Biochemist: The target is the CFEM domain-containing protein from Penicillium, and the binder is a 70-residue minibinder.
Target sequence: MKLSMLLPLTALLSFAAADFPDEDLSQCLIKCLSMGAGVAGCSSYVDTACTCHTEAFKDTVGTCLKKSCIQEDIDTAAQLHKRVCGADQ
Starting binder sequence: WKKVKKKLKEREKENSNQMLKEMMELFLEQVERYGFQEEVEEVYEENGGESFEKLFSKMREAFLKKLKSQ

Computed backbone of the complex, before any changes:
Amino acid sequence: MKLSMLLPLTALLSFAAADFPDEDLSQCLIKCLSMGAGVAGCSSYVDTACTCHTEAFKDTVGTCLKKSCIQEDIDTAAQLHKRVCGADQ
Amino acid sequence: WKKVKKKLKEREKENSNQMLKEMMELFLEQVERYGFQEEVEEVYEENGGESFEKLFSKMREAFLKKLKSQ
Repeated sequence: MKLSMLLPLTALLSFAAADFPDEDLSQCLIKCLSMGAGVAGCSSYVDTACTCHTEAFKDTVGTCLKKSCIQEDIDTAAQLHKRVCGADQ
Repeated sequence: WKKVKKKLKEREKENSNQMLKEMMELFLEQVERYGFQEEVEEVYEENGGESFEKLFSKMREAFLKKLKSQ
């Protein structure tokens, strides 16, 4: 109940969204990430425990980007994946 | 499978949720990419009376179950 109790809770990494980059993502990329999570059964695109380990997420996002977005969005998604999931884990 | 895809696309036209329609199209492409058409078609035949949203969820479940078994 005290503020000091909140500090240990905020230091816990159980909130999976803590390391998601705060860069401005394009609306096209956000749409593809959201749909990829939906197809792959992830709760959201920031649910890295799911998105990094579900092959269908990456494949779906890639298909969406190629169909609907620009090359910059594709490059950004690749950089985002590596940053969020590490070296192709 | 072609017949199931055609029927899903017809039901898709009747659905007002644009994001769900786009997700279904992406999903169908993934089903074909991985070769899981039989597993998904079986679920479609068993659950064709469900709402579009629930049918998609069940077909996705079958796809992901097969994917995990690989």
Everything here about structure or binding is computed; nothing has been measured. Begin with R33E, on the binder's helix 2: affinity-enhancing, affinity-reducing or neutral toward the target?

Structural biologist: Affinity-reducing, and by a wide margin, in the predictions. In the starting design, the binder's Arg33 lies against the target's Asp59 and forms a salt bridge with it. Glutamate puts a negative charge where the partner is already negative, so repulsion is the likely reason. The model no longer finds a dependable pose, and the starting design stays the best.

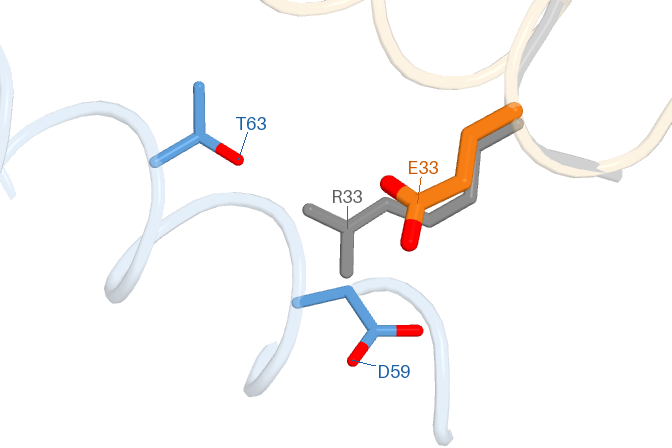
Close-up of R33E laid onto the earlier design's pose, with the old side chain gray, the new one orange, and the target's Asp59 and Thr63 blue. Here and below, any dashes link polar atoms that lie close in one sampled model; the text counts only contacts that most of the models share.

Biochemist: If you tried M23F in the binder, also on helix 2, what outcome for binding would you anticipate?

Structural biologist: Essentially no change is predicted. Met23 rests on the target's Met35 and Gly38; Phe23 keeps both and adds Val39. Around it, however, contacts are traded: Phe27 loses Val39, and Gln30 gives up Asp59 and Thr60 while touching Val39. Those gains and losses may roughly cancel. The swap isn't carried forward.

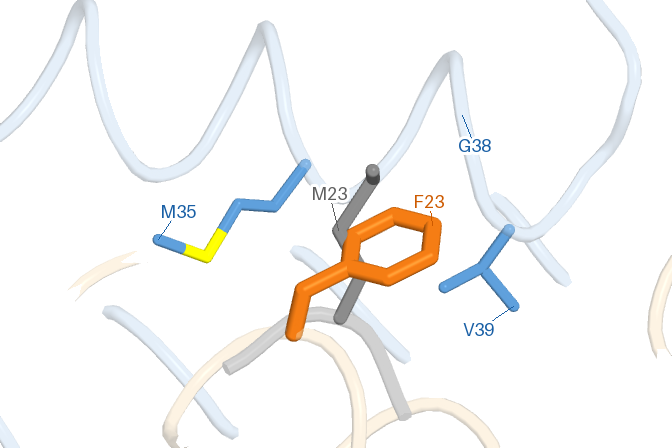
Close-up of M23F with the target's Met35, Gly38 and Val39.

Biochemist: Might E22I, one position earlier on helix 2, make this a weaker binder of the target?

Structural biologist: Yes, a much weaker one, by prediction. Glu22 forms a salt bridge with the target's Lys31 and also lies against Met35. Isoleucine could suit the methionine, but it has no charge to offer the lysine, which probably matters here. The modelled complex loses its reliable arrangement, so Glu22 stays.

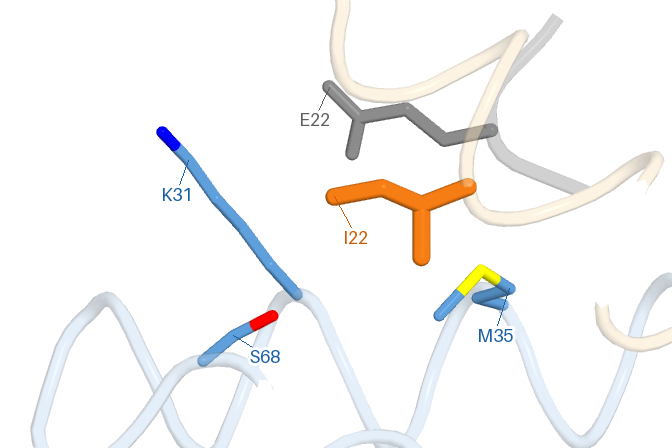
Close-up of E22I with the target's Lys31, Met35 and Ser68.

Biochemist: Back to position 33. If R33I went into the binder, would the complex be more or less stable?

Structural biologist: About equally stable, according to the model. Arginine's salt bridge with Asp59 disappears, and Ile33 only grazes the target's Thr63. Tyr34 next door also loses its contact with Glu55. Those losses would suggest a weaker complex, so the contacts don't explain the tie. What it does suggest is that a neutral side chain is tolerated here where a negative one isn't. Arg33 is kept.

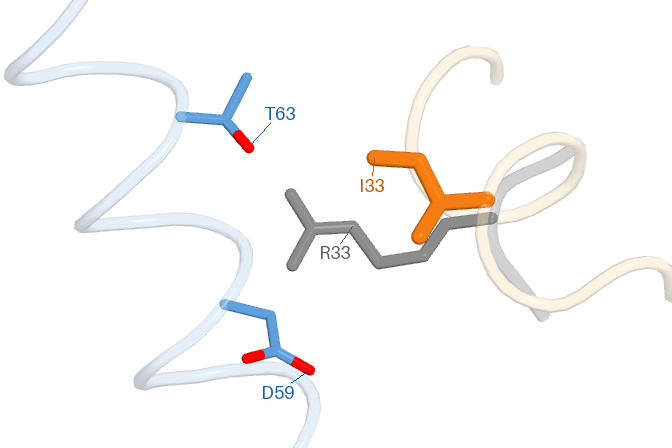
Close-up of R33I with the target's Asp59 and Thr63.

Biochemist: How would you classify L26I, on helix 2: affinity-enhancing, affinity-reducing or neutral?

Structural biologist: Strongly affinity-reducing, in the predictions. Leu26 nestles among four target residues: Met35, Thr60, Thr63 and Cys64. Isoleucine is just as greasy and the same size, but it branches at a different carbon, so the likely problem is shape rather than polarity. No trustworthy pose comes back, and leucine remains.

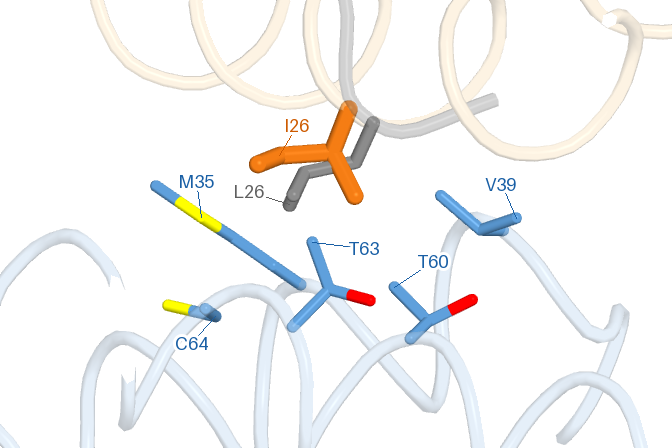
Close-up of L26I with the target's Met35, Val39, Thr60, Thr63 and Cys64.

Biochemist: And if you tried F27I, the next residue along, what would you anticipate?

Structural biologist: A decline, plain but not drastic, is predicted. Phe27 sits on the target's Val39, whereas Ile27 makes only slight contact with it. The smaller side chain, lacking the flat aromatic ring, probably covers less of the valine. The best design so far keeps its phenylalanine.

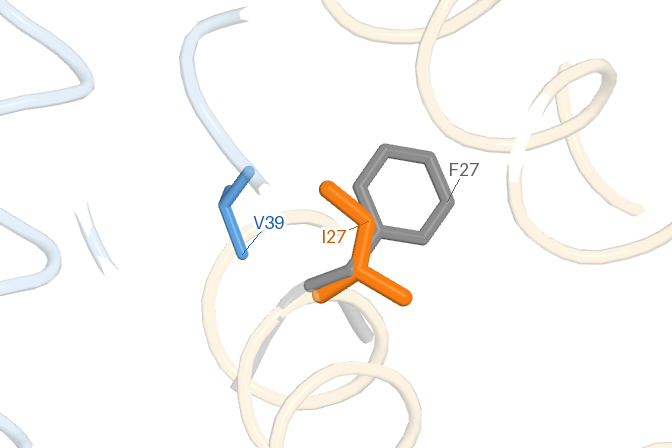
Close-up of F27I with the target's Val39.

Biochemist: Turn to helix 4. Would E61D make the binder a weaker one?

Structural biologist: Not weaker; stronger, in fact, by prediction. Neither Glu61 nor Asp61 has a steady contact with the target. The negative charge is retained on a slightly shorter side chain, and nothing in the contacts accounts for the gain. E61D is carried forward, and every variant from here is built on it.

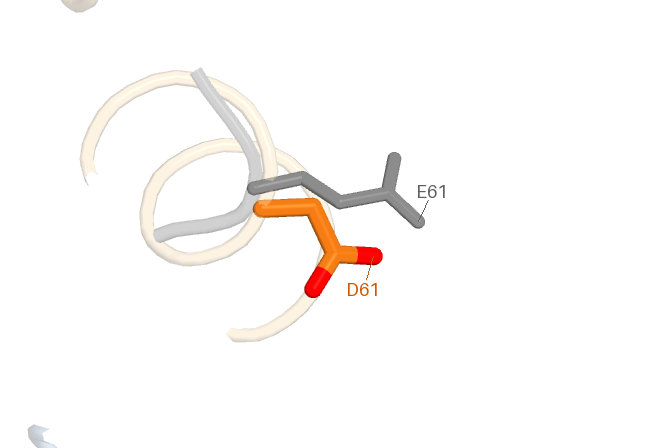
Close-up of E61D, with no target residue near enough to be drawn.

Biochemist: With E61D in place, try E22K on helix 2. Would the complex be more or less stable?

Structural biologist: Less stable, the model says, by a clear margin. Lys22 still lies against the target's Met35, but the salt bridge with Lys31 is gone. Two positive charges now sit in the same neighbourhood, and their repulsion is a reasonable explanation. Glu22 stays.

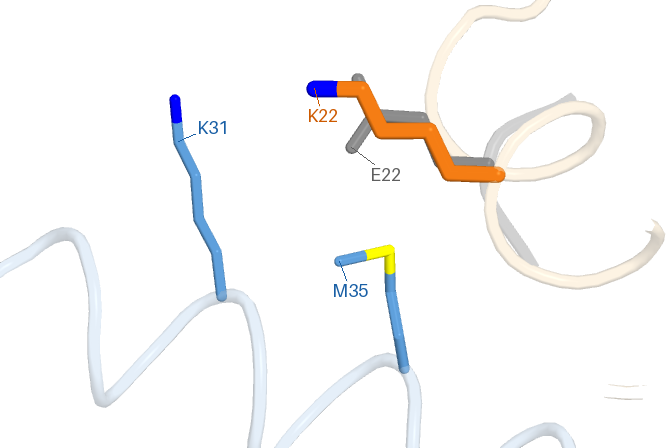
Close-up of E22K with the target's Lys31 and Met35.

Biochemist: Classify R60F, on helix 4: enhancing, reducing or neutral?

Structural biologist: Affinity-reducing, with a large predicted drop. Arg60 uses its side chain to hydrogen-bond to the backbone of the target's Gly38, and it also lies along Val39. Phenylalanine could still offer the valine a greasy surface, but it can't replace that hydrogen bond, which may be the costly loss. The pose becomes unreliable, and arginine is retained.

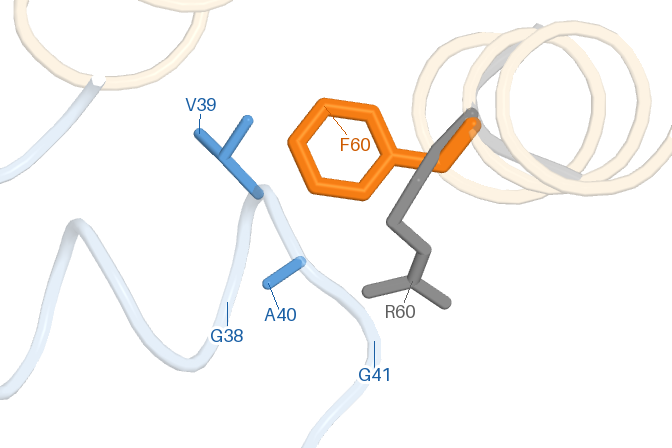
Close-up of R60F laid onto the earlier design's pose, with the target's Gly38, Val39, Ala40 and Gly41.

Biochemist: If you tried F63A, also on helix 4, what would you anticipate?

Structural biologist: A decline, and a large one, is predicted. Phe63 covers the target's Ala56. Alanine is still nonpolar but far smaller, so it probably leaves a space where the ring was. The model can't place the complex with confidence, and Phe63 stays.

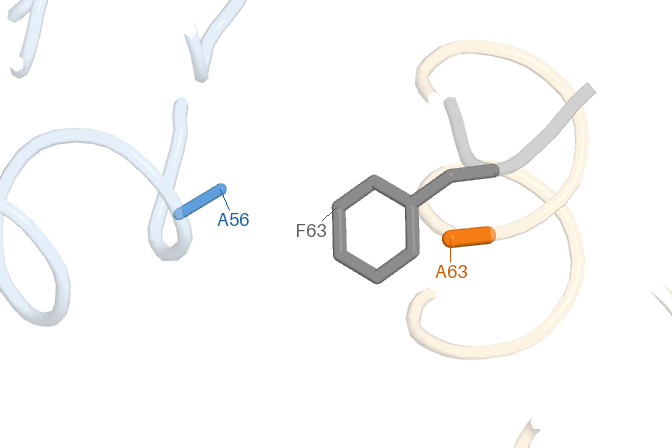
Close-up of F63A with the target's Ala56.

Biochemist: Position 22 again: does E22F give a weaker binder?

Structural biologist: Yes, much weaker, by prediction. As before, the starting point is a salt bridge with the target's Lys31 plus contact with Met35. Phenylalanine is bulky and uncharged, so the lysine loses its partner. With isoleucine, lysine and phenylalanine all predicted to be weaker, the shared loss is glutamate's negative charge. Again there is no settled pose, and the swap is dropped.

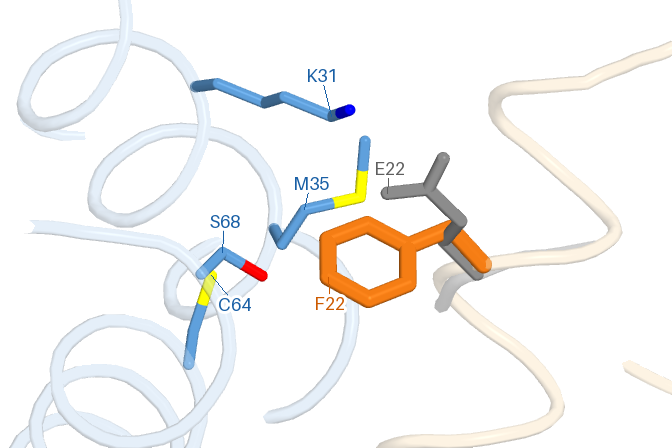
Close-up of E22F with the target's Lys31, Met35, Cys64 and Ser68.

Biochemist: And M23E, its neighbour on helix 2? More or less stable?

Structural biologist: Far less stable, in the model. Met23 touches the target's Met35 and Gly38, a contact without charge. Glutamate brings a charge to a place where phenylalanine was tolerated, so the likely fault is polarity, not the mere loss of methionine. The binding arrangement is no longer predicted with confidence, and Met23 remains.

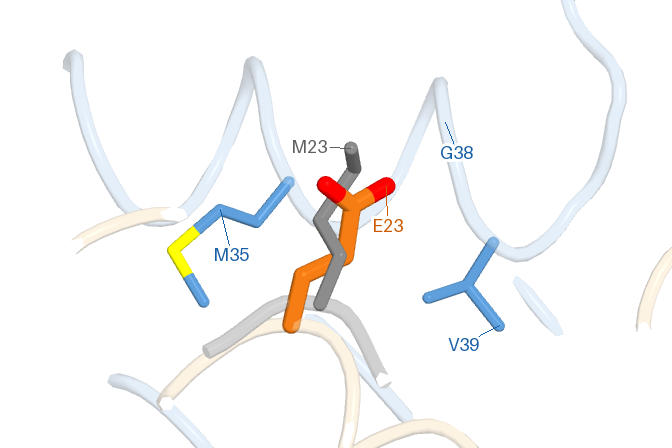
Close-up of M23E with the target's Met35, Gly38 and Val39.

Biochemist: Classify L64D, on helix 4.

Structural biologist: Affinity-reducing, again by a large predicted margin. Leu64 rests on the target's Ala40. Aspartate is shorter and charged, a poor match for a small nonpolar residue, and that mismatch probably explains the result. The pose can't be relied on, so leucine is kept.

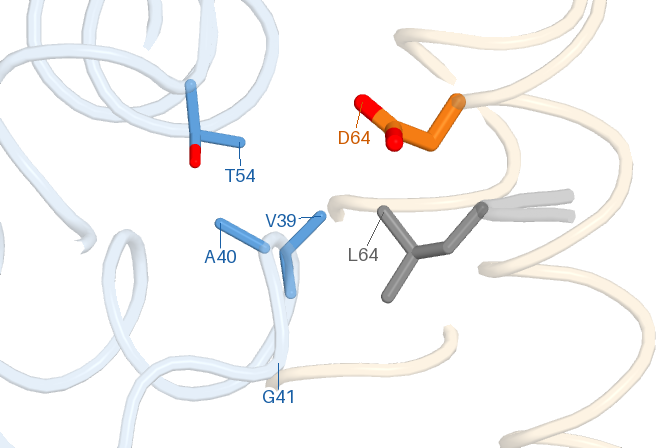
Close-up of L64D with the target's Val39, Ala40, Gly41 and Thr54.

Biochemist: R33K keeps the positive charge on helix 2. What would you anticipate?

Structural biologist: A decline, of moderate size, is predicted. That's awkward to explain. In the best design so far, Arg33 is modelled only loosely against the target's Asp59 and Thr63, while Lys33 forms a salt bridge with Asp59. On contacts alone, lysine should do at least as well, so the contacts leave this result unexplained. Arginine stays.

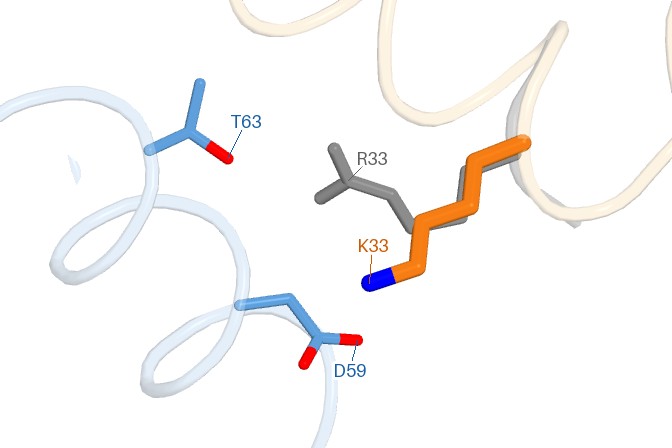
Close-up of R33K with the target's Asp59 and Thr63.

Biochemist: Would S57Y, on helix 4, make this a weaker binder?

Structural biologist: Not weaker; stronger, by prediction. Serine is small and polar and tyrosine is large and aromatic, yet neither holds a steady contact with the target. The interface therefore offers no explanation for the gain. S57Y joins E61D in the best design so far.

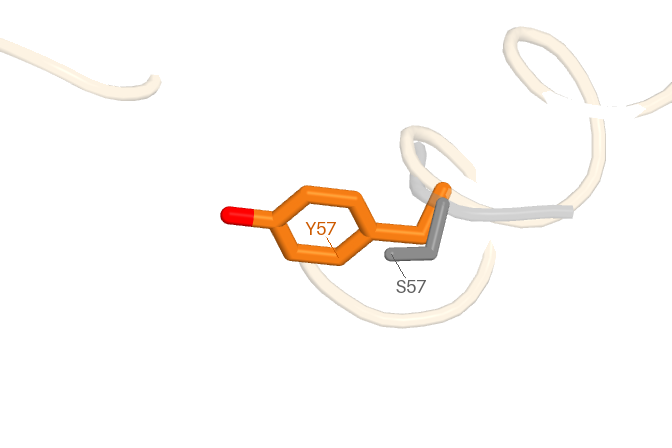
Close-up of S57Y, with no target residue near enough to be drawn.

Biochemist: On that design, does Y34R on helix 2 make the complex more or less stable?

Structural biologist: Less stable, the model indicates, by a clear margin. Tyr34 lies against the target's Glu55 and hydrogen-bonds to Asp59. Arg34 forms a salt bridge with Asp59 but loses the contact with Glu55. Nearby, Gln30 loses its contacts with Asp59 and Thr60 and its hydrogen bond to Thr63. One new salt bridge probably doesn't repay all that. Tyr34 is kept.

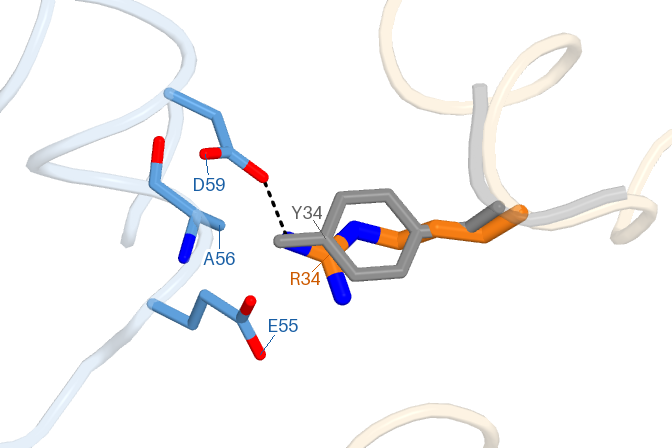
Close-up of Y34R with the target's Glu55, Ala56 and Asp59.

Biochemist: And E38K, on helix 3: enhancing, reducing or neutral?

Structural biologist: Neutral, by prediction. Neither Glu38 nor Lys38 has a steady contact with the target, so even a full charge reversal may have little to act on. The swap isn't adopted.

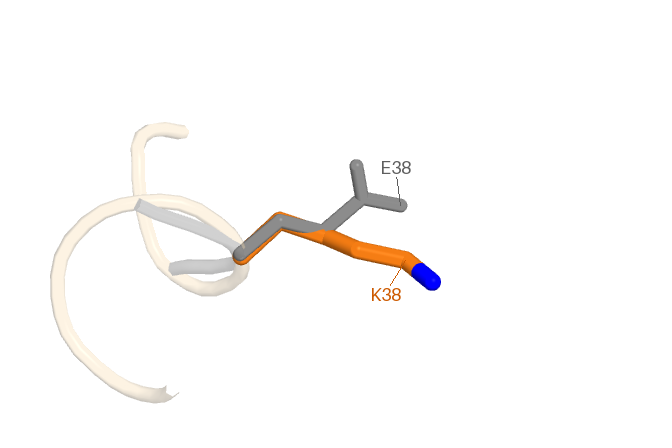
Close-up of E38K, with no target residue near enough to be drawn.

Biochemist: So which design finishes best?

Structural biologist: The one carrying E61D and S57Y, predicted to bind far better than the starting design.
Final binder sequence: WKKVKKKLKEREKENSNQMLKEMMELFLEQVERYGFQEEVEEVYEENGGESFEKLFYKMRDAFLKKLKSQ

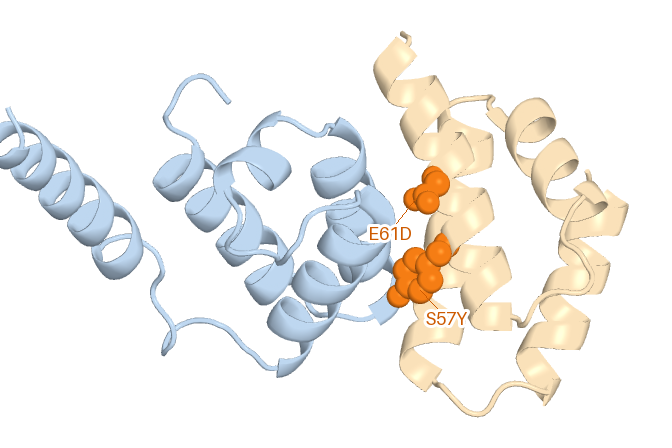
The whole final complex, target pale blue and binder pale orange, with the side chains that differ from the start as orange spheres.

Biochemist: What does this target want from a binder?

Structural biologist: The predictions favor a greasy core with charges matched around it. On helix 2, position 26 wants leucine specifically, since even isoleucine fails in the model. Position 27 favors phenylalanine over isoleucine, and position 23 accepts methionine or phenylalanine but not glutamate. On helix 4, Phe63 and Leu64 cover the target's Ala56 and Ala40; avoid shrinking the first or putting a negative charge at the second.

Biochemist: And the polar positions?

Structural biologist: Keep a negative charge at 22, facing the target's Lys31. Keep Arg60 for the backbone of Gly38, and Tyr34 for Glu55 and Asp59. At 33, avoid a negative charge near Asp59; arginine and isoleucine come out level, and lysine's shortfall is unexplained. Met19, Glu29 and Gln30 also touch the target, but no swap tests them directly. Finally, both predicted gains come from helix 4 positions without steady target contact, so residues beyond the interface deserve attention too, even though the contacts can't say why these two help.